# Side-chain changes in a minibinder against a DUF2442 protein

A tryptophan on a β-strand is the most distinctive residue of this site on a DUF2442 domain-containing protein from Hyphomicrobiales. The site also includes several acidic side chains, a helix and a loop bearing a proline.

Target sequence: MTSLEFETEEMRPVKAWCTKGEVHVTLADGRTISAPLWWYPFLSGLDEDGLNDIELMYEGIWWSQADEGISVKSMFLGQKMPGAKEPERAA

Starting binder, 91 residues: MSEERKKEFIELIDWFSDNFLFMLRRLKERKDPEELAEILRERMGYYLSEIGKSKDPEVIKKKDELFEKVVEILGDEKVKEVVYELLYGNN

Folding the sequences together gives this model.
């Protein structure tokens, strides 16, 4: 693909879940993309059950307990939500 | 603004706009107009206002395109006036 196209059947989420520190989305074409949870500050208030209570949408994924979500486009392009703060490393 | 910072800002606005429209479609289904207006001001207001303040011709074009899509999603709902005010009210 010489340019990225989103909101297509190939890019539709078919599975989504969180692990420690990461969210994962499997797309209809079989690829799985992942992102660190710290990219999405609105998730910081959710417990494990809330983090894994994810609704699959055509354009992305949605957390009902937060009333907020992320698009597949944003995950694929590797962009953090504004306001995200990288956790401190061994400084 | 340097060309590198302008490119980064444009990419951020594109990314935000797509994610915002995705969220707007979902929230409209679940929230009454007063709740949606509050969410727009509380969660999105900063980003919409920053887009609206820009004097860059590319950002202005993207702002107009964004509002056109907001009107398509919201139709005649009064709540679109909140988005209009954030994008156009101070610039």
């Amino acid at each position: 693909m010489t340019s990225l196209e989103f909101e297509t059947e190939e890019m539709r989420p078919v599975k989504a879940w969180c692990t420690k520190g990461e969210v994962h989305v499997t797309l209809a074409d079989g690829r799985t993309i992942s992102a660190p949870l710290w990219w999405y500050p609105f998730l910081s208030g959710l417990d494990e059950d809330g983090l894994n209570d994810i609704e699959l949408m055509y354009e992305g994924i949605w957390w009902s307990q937060a009333d907020e979500g992320i698009s597949v486009k944003s995950m694929f392009l590797g962009q953090k939500m504004p306001g995200a703060k990288e956790p401190e490393r061994a400084a | 603004m340097s060309e590198e910072r302008k490119k980064e800002f444009i990419e951020l606005i594109d990314w935000f706009s797509d994610n915002f429209l995705f969220m707007l479609r979902r929230l409209k289904e679940r929230k009454d107009p007063e709740e949606l207006a509050e969410i727009l001001r509380e969660r999105m207001g900063y980003y919409l206002s920053e887009i609206g303040k820009s004097k860059d011709p590319e950002v202005i074009k993207k702002k107009d395109e964004l509002f056109e899509k907001v009107v398509e999603i919201l139709g005649d709902e009064k709540v679109k006036e909140v988005v209009y005010e954030l994008l156009y009210g101070n610039n």

Every structure here is predicted, and every verdict on binding is computed from those structures rather than measured. Each design is made from the best one so far, called the parent, and all changes are in the binder.

## N19Y

N19, on the binder's first helix, hydrogen-bonds to the backbone of target S71. Relative to the parent, N19Y makes the predicted interaction neither appreciably stronger nor weaker. The tyrosine instead bonds to target E68 and rests against M81, while binder W15 loses target K80. The gains and losses probably cancel, and the parent stays.

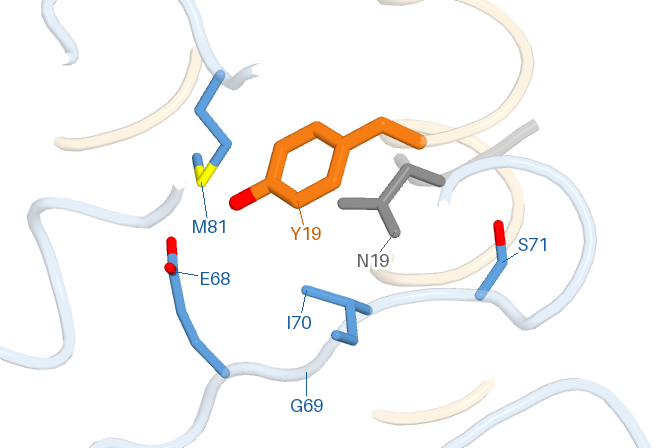
N19Y near target E68, S71 and M81, with the old side chain gray, the new one orange and target residues blue. Each close-up shows one of several predicted models, with close polar atoms joined by dashes; the description keeps to bonds found in a majority of the models.

## R26F

Binder R26 forms a salt bridge with target E55 and lies against M57 and W62. The binder with R26F should bind about as avidly as the parent. Phenylalanine touches the same residues without the charge pair, so ring packing may make up for the lost salt bridge. R26 is retained.

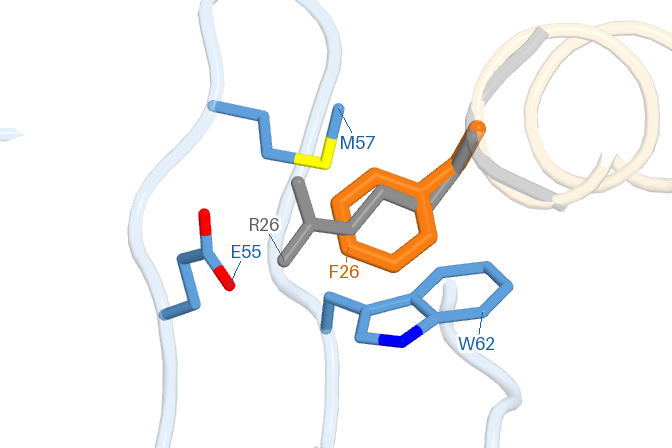
R26F beside target E55, M57 and W62.

## F22D

Binder F22 sits among target M57, E59, G60, W62, G69 and I70. Bearing F22D, the binder is predicted to bind less strongly. No reliable pose emerges, but a small carboxylate plausibly suits this largely nonpolar patch poorly, especially beside E59. The change is dropped.

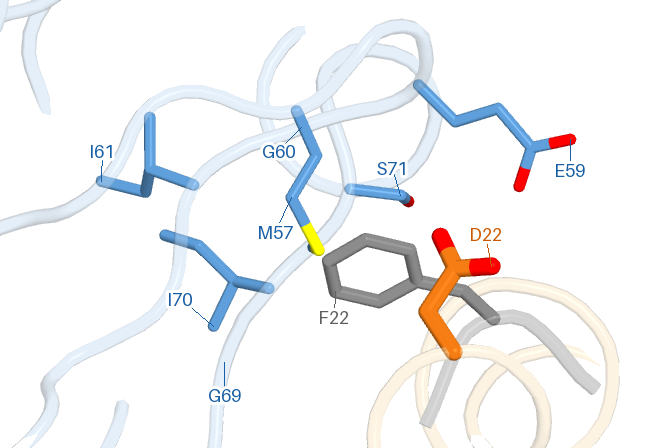
F22D among target M57, E59, G60 and I70.

## R43N

R43, on the binder's second helix, hydrogen-bonds to the backbone of target A66 and D67 and pairs with the charge of E68. The design carrying R43N underperforms the parent in predicted binding. Its placement is uncertain; asparagine presumably lacks the reach and positive charge to engage this acidic stretch. R43 stays.

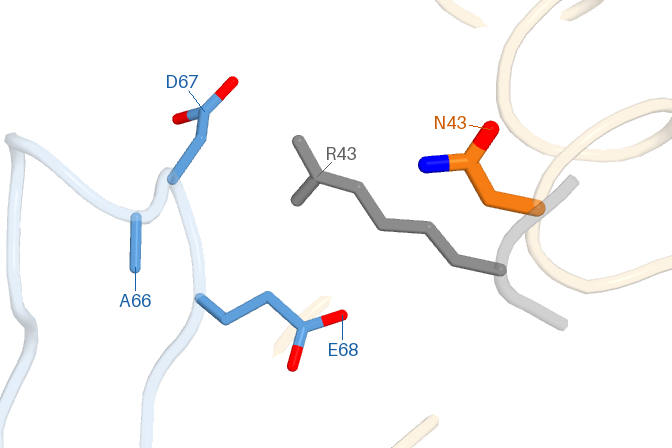
R43N near target A66, D67 and E68.

## M23N+M44Y

Binder M23 lies against target W62 and E68, while binder M44 has no consistent target contact. Should M23N+M44Y be adopted, the target is expected to be held more tightly. N23 keeps the W62 contact and adds a hydrogen bond to the backbone of target G69. Y44 only grazes target E68, against which binder R43 now also rests. The backbone bond is a plausible contributor, but the effects of the two changes cannot be separated. This design becomes the parent.

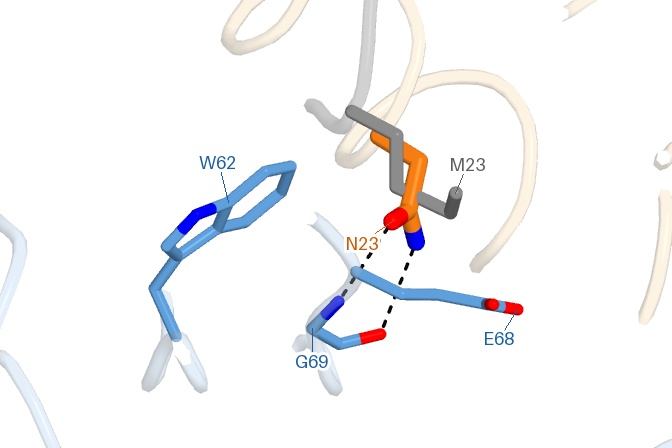
M23N beside target W62, E68 and G69.

## F22H

In this parent, binder F22 touches target S71 as well as its earlier neighbours. F22H makes the predicted interaction much weaker. The model settles on no dependable arrangement. Histidine is smaller and more polar than phenylalanine, which suggests that aromatic character alone is insufficient here. F22 stays.

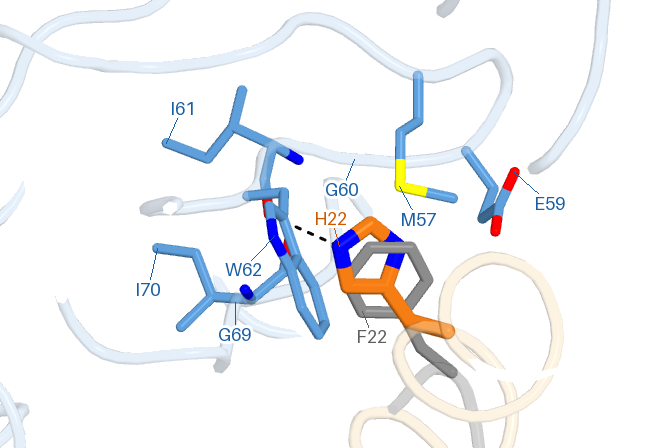
F22H among target M57, E59, W62 and I70.

## Y47H

Y47, on the binder's second helix, rests against target P82. The binder with Y47H should bind more avidly than the parent. H47 still meets P82, and new hydrogen bonds appear on the first helix, from the backbone of binder D18 to target S71 and from binder N19 to the backbone of target G69. The smaller ring may let that helix seat better. Y47H is carried forward.

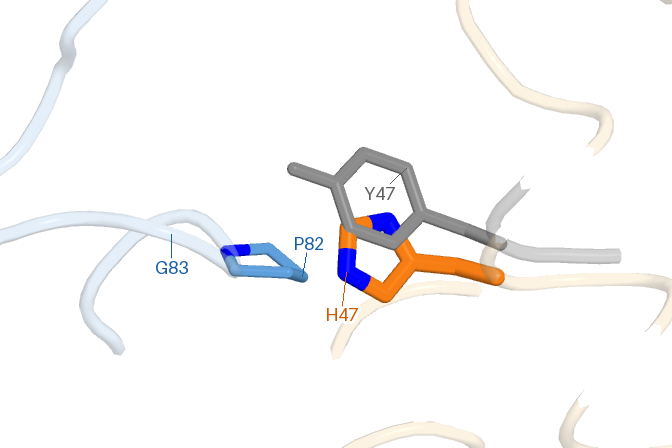
Y47H next to target P82 and G83.

## L12D

L12, on the binder's first helix, also contacts target P82. Bearing L12D, the binder is predicted to bind far less strongly. D12 makes no lasting target contact. Hydrogen bonds vanish between binder D18 and target S71 and Q79, and between binder N19 and target G69. In this parent, losing the proline contact may loosen the helix. The change is not kept.

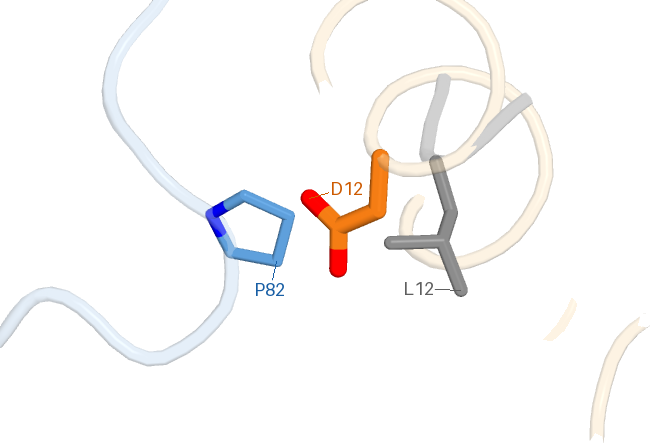
L12D near target P82.

## L12W

This design puts a bulky indole where binder L12 touches target P82. With L12W, it falls far below the parent in computed binding. Tryptophan does reach P82, yet the same hydrogen bonds from binder D18 and N19 are lost. Its bulk may displace the helix, so touching the proline is apparently not enough. L12 stays.

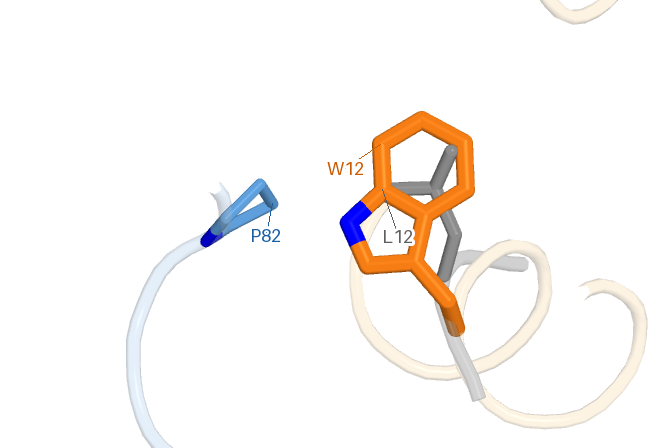
L12W near target P82.

## F22Y+K31F

Binder F22 occupies the patch around target M57 and I70, and K31, in a binder loop, forms a salt bridge with target D67. With F22Y+K31F, the target is expected to be held much more weakly. Y22 bonds to the backbone of target I61 but loses M57 and W62. F31 touches D67 with no charge to pair, and binder D18 and N19 lose hydrogen bonds. Either change could be responsible, and neither is kept.

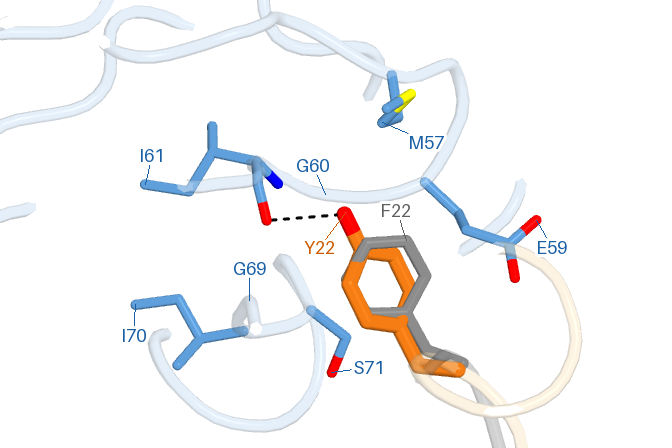
F22Y among target M57, G60, I61 and I70.

## N23H

Binder N23 fits against target W62 and G69, bonding to the latter's backbone. Relative to the parent, N23H makes the modelled interaction far weaker. There is no trustworthy pose to inspect, though a rigid imidazole may be unable to match the small amide's bonding geometry. N23 stays.

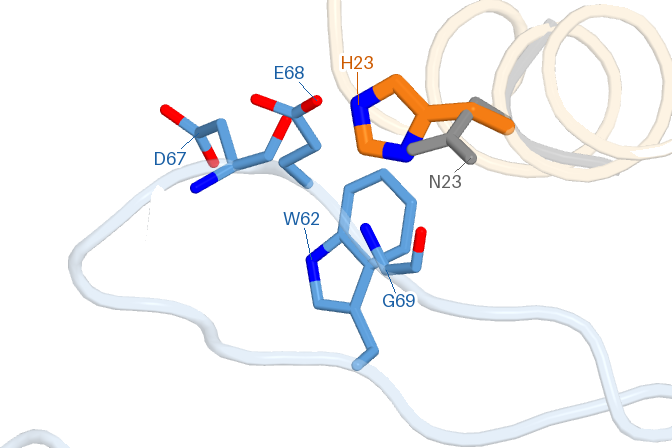
N23H overlaid on the parent's pose, with target W62, D67, E68 and G69.

## F22V

The ring of binder F22 spans target M57, E59, G60, W62 and G69 through S71. The binder with F22V should bind much less avidly than the parent. Valine reaches only M57, E59 and S71, and binder D18 and N19 again lose hydrogen bonds. A short, branched side chain probably leaves the patch underfilled. The parent is unchanged.

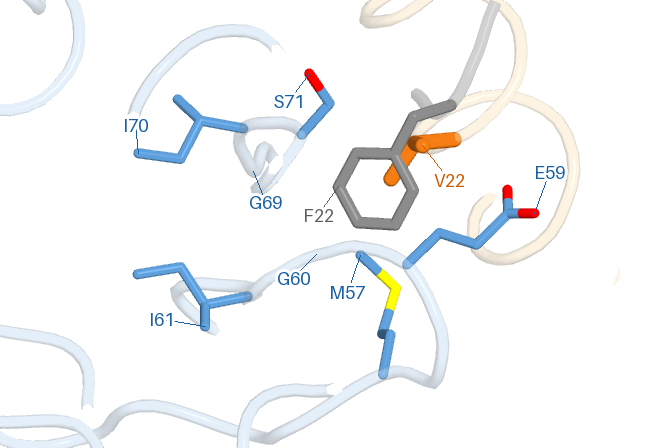
F22V among target M57, E59, I70 and S71.

## F9L

F9, on the binder's first helix, has no persistent contact with the target. Bearing F9L, the binder is predicted to bind more strongly. Leucine makes no such contact either, so the contacts do not explain the result. An effect on the binder's own packing is possible. F9L joins the parent.

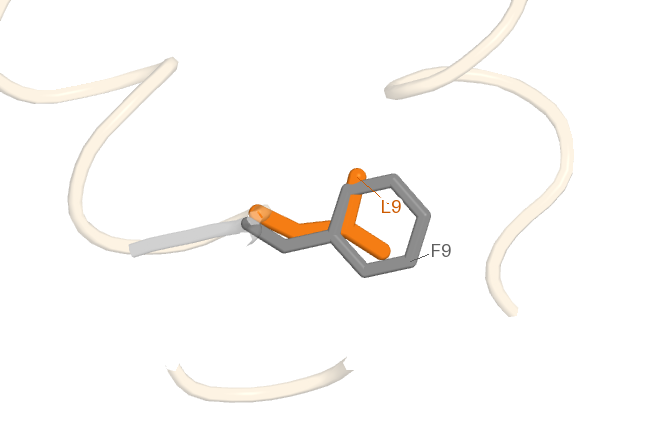
F9L, with no target residue close enough to be drawn.

## L12Y+F22M

Binder L12 meets target P82, while binder F22 covers the patch beside target W62. The design carrying L12Y+F22M greatly underperforms the parent in predicted binding. Y12 keeps P82, but M22 misses target G60 and W62, and binder D18 loses its bonds to target S71 and Q79. Extra bulk at 12, the missing ring at 22, or both may be the cause. Neither change is kept.

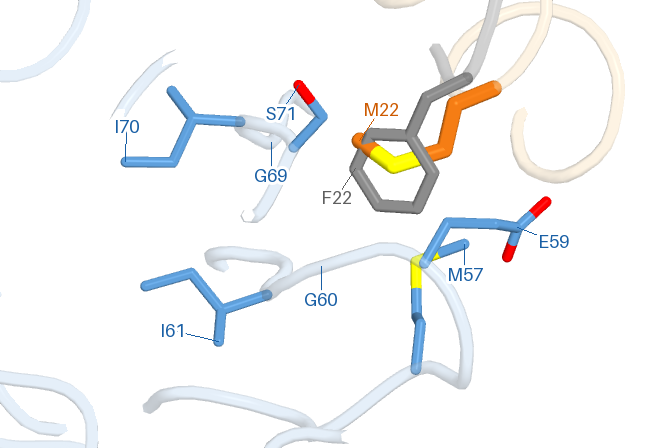
F22M among target M57, E59, G60 and I70.

## L12D on the F9L parent

Binder L12 still rests against target P82, now with leucine at binder position 9. Should L12D be adopted here, the target is expected to be held more tightly. This time D12 touches P82, as does binder F16, and binder W15 gains target Q79 and K80. Some contacts go, including the salt bridge from binder R25 to target E59.

Only F9L distinguishes this parent from the one in which L12D ranks far lower. Positions 9 and 12 are about a helical turn apart, so together they may alter how the helix meets the target loop. L12D is carried forward.

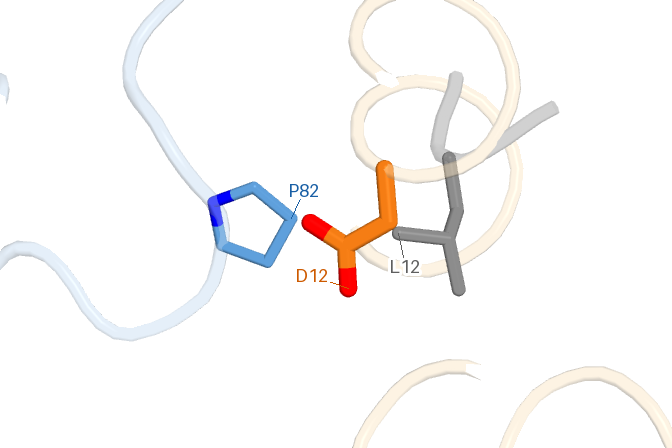
L12D beside target P82.

## F22S

Binder F22 retains its contacts across target M57, W62, I70 and their neighbours. Relative to the parent, F22S makes the predicted interaction far weaker. No convincing pose results; serine is probably too small and polar to replace the ring. F22 stays.

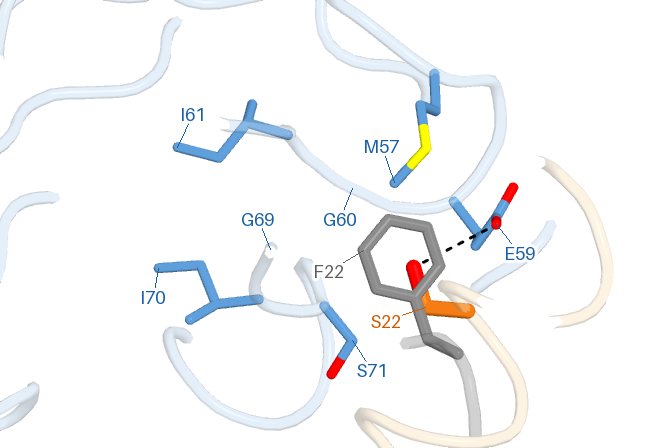
F22S among target M57, G60, G69 and I70.

## D18N

Binder D18 forms a salt bridge with target K73, touches S74, and hydrogen-bonds to Q79 and, through its own backbone, S71. The binder with D18N should bind about as avidly as the parent. Asparagine hydrogen-bonds to K73 and Q79, suggesting that a neutral polar group can stand in for the charge. The parent keeps D18.

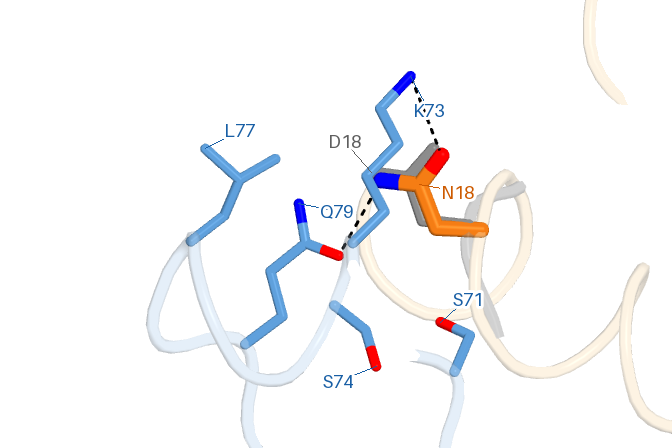
D18N near target S71, K73, S74 and Q79.

## N23Q

Binder N23 touches target W62 and bonds to the G69 backbone. Bearing N23Q, the binder is predicted to bind far less strongly. Glutamine preserves both interactions and adds target E68, while binder N19 trades its contact with target I70 for a bond to S71. These shifts hardly explain so large a drop, though the extra methylene may strain the fit. N23 stays.

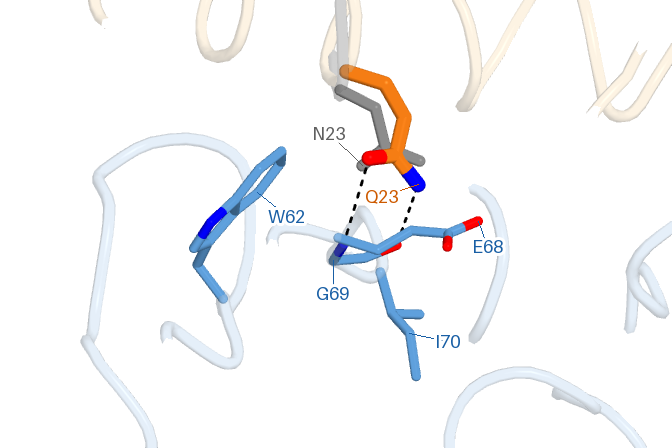
N23Q beside target W62, E68, G69 and I70.

## F22Y

Binder F22, seated among target M57, W62 and I70, now changes alone to tyrosine. The design carrying F22Y roughly matches the parent in predicted binding. Y22 keeps all of phenylalanine's contacts and bonds to the backbone of target I61, which may just repay the cost of burying a hydroxyl. This casts suspicion on K31F in the earlier pair, although the parents differ. F22 is retained.

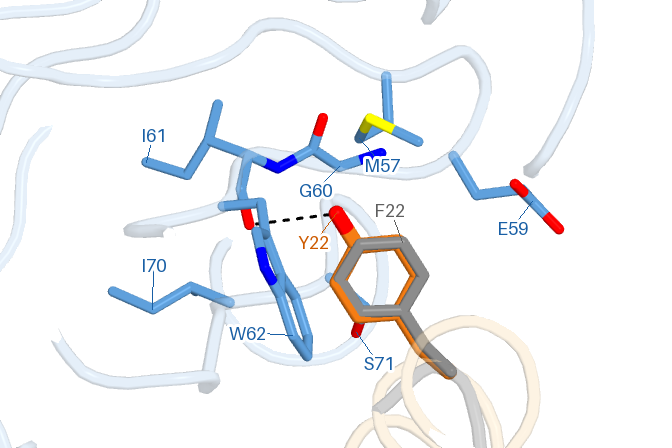
F22Y among target M57, I61, W62 and I70.

## F9L+L12D+M23N+M44Y+Y47H

The best design of the series carries these five changes. It is predicted to bind far more strongly than the start, and its interface is modelled with confidence.

Final sequence: MSEERKKELIEDIDWFSDNFLFNLRRLKERKDPEELAEILRERYGYHLSEIGKSKDPEVIKKKDELFEKVVEILGDEKVKEVVYELLYGNN

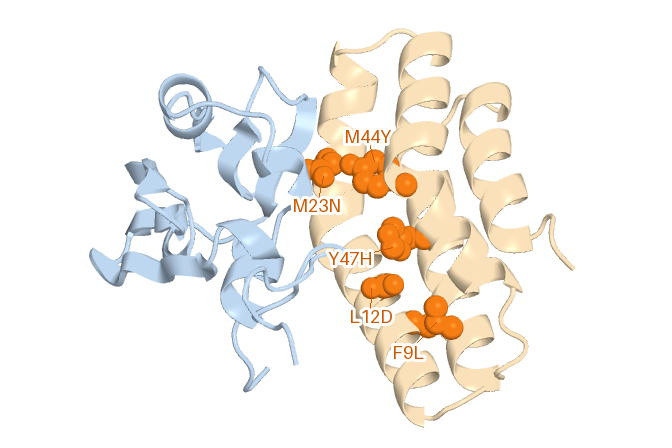
The final complex, with the target pale blue, the binder pale orange and side chains that differ from the start as orange spheres.

## What this target wants from a binder

The predictions favor a helix laid against the target's strands, with phenylalanine or tyrosine at binder position 22 covering target M57, W62 and I70. Beside it, they favor asparagine at 23, a short amide that bonds to the backbone of target G69. Aspartate, histidine, valine and serine at 22 are best avoided, as are glutamine and histidine at 23.

Around this centre, the models favor a long, positive side chain at binder 43 for target A66 through E68. Binder K31 pairs with target D67, though its contribution is never isolated. Other binder positions are more tolerant: 18 accepts aspartate or asparagine and, in the starting design, 19 accepts tyrosine and 26 phenylalanine.

At the target loop around P82, the favored arrangement has binder W15 and F16 in contact and histidine rather than tyrosine at 47. Designs with a large aromatic residue at 12 rank poorly, and aspartate there is favored only alongside L9, so positions 9 and 12 are best judged together.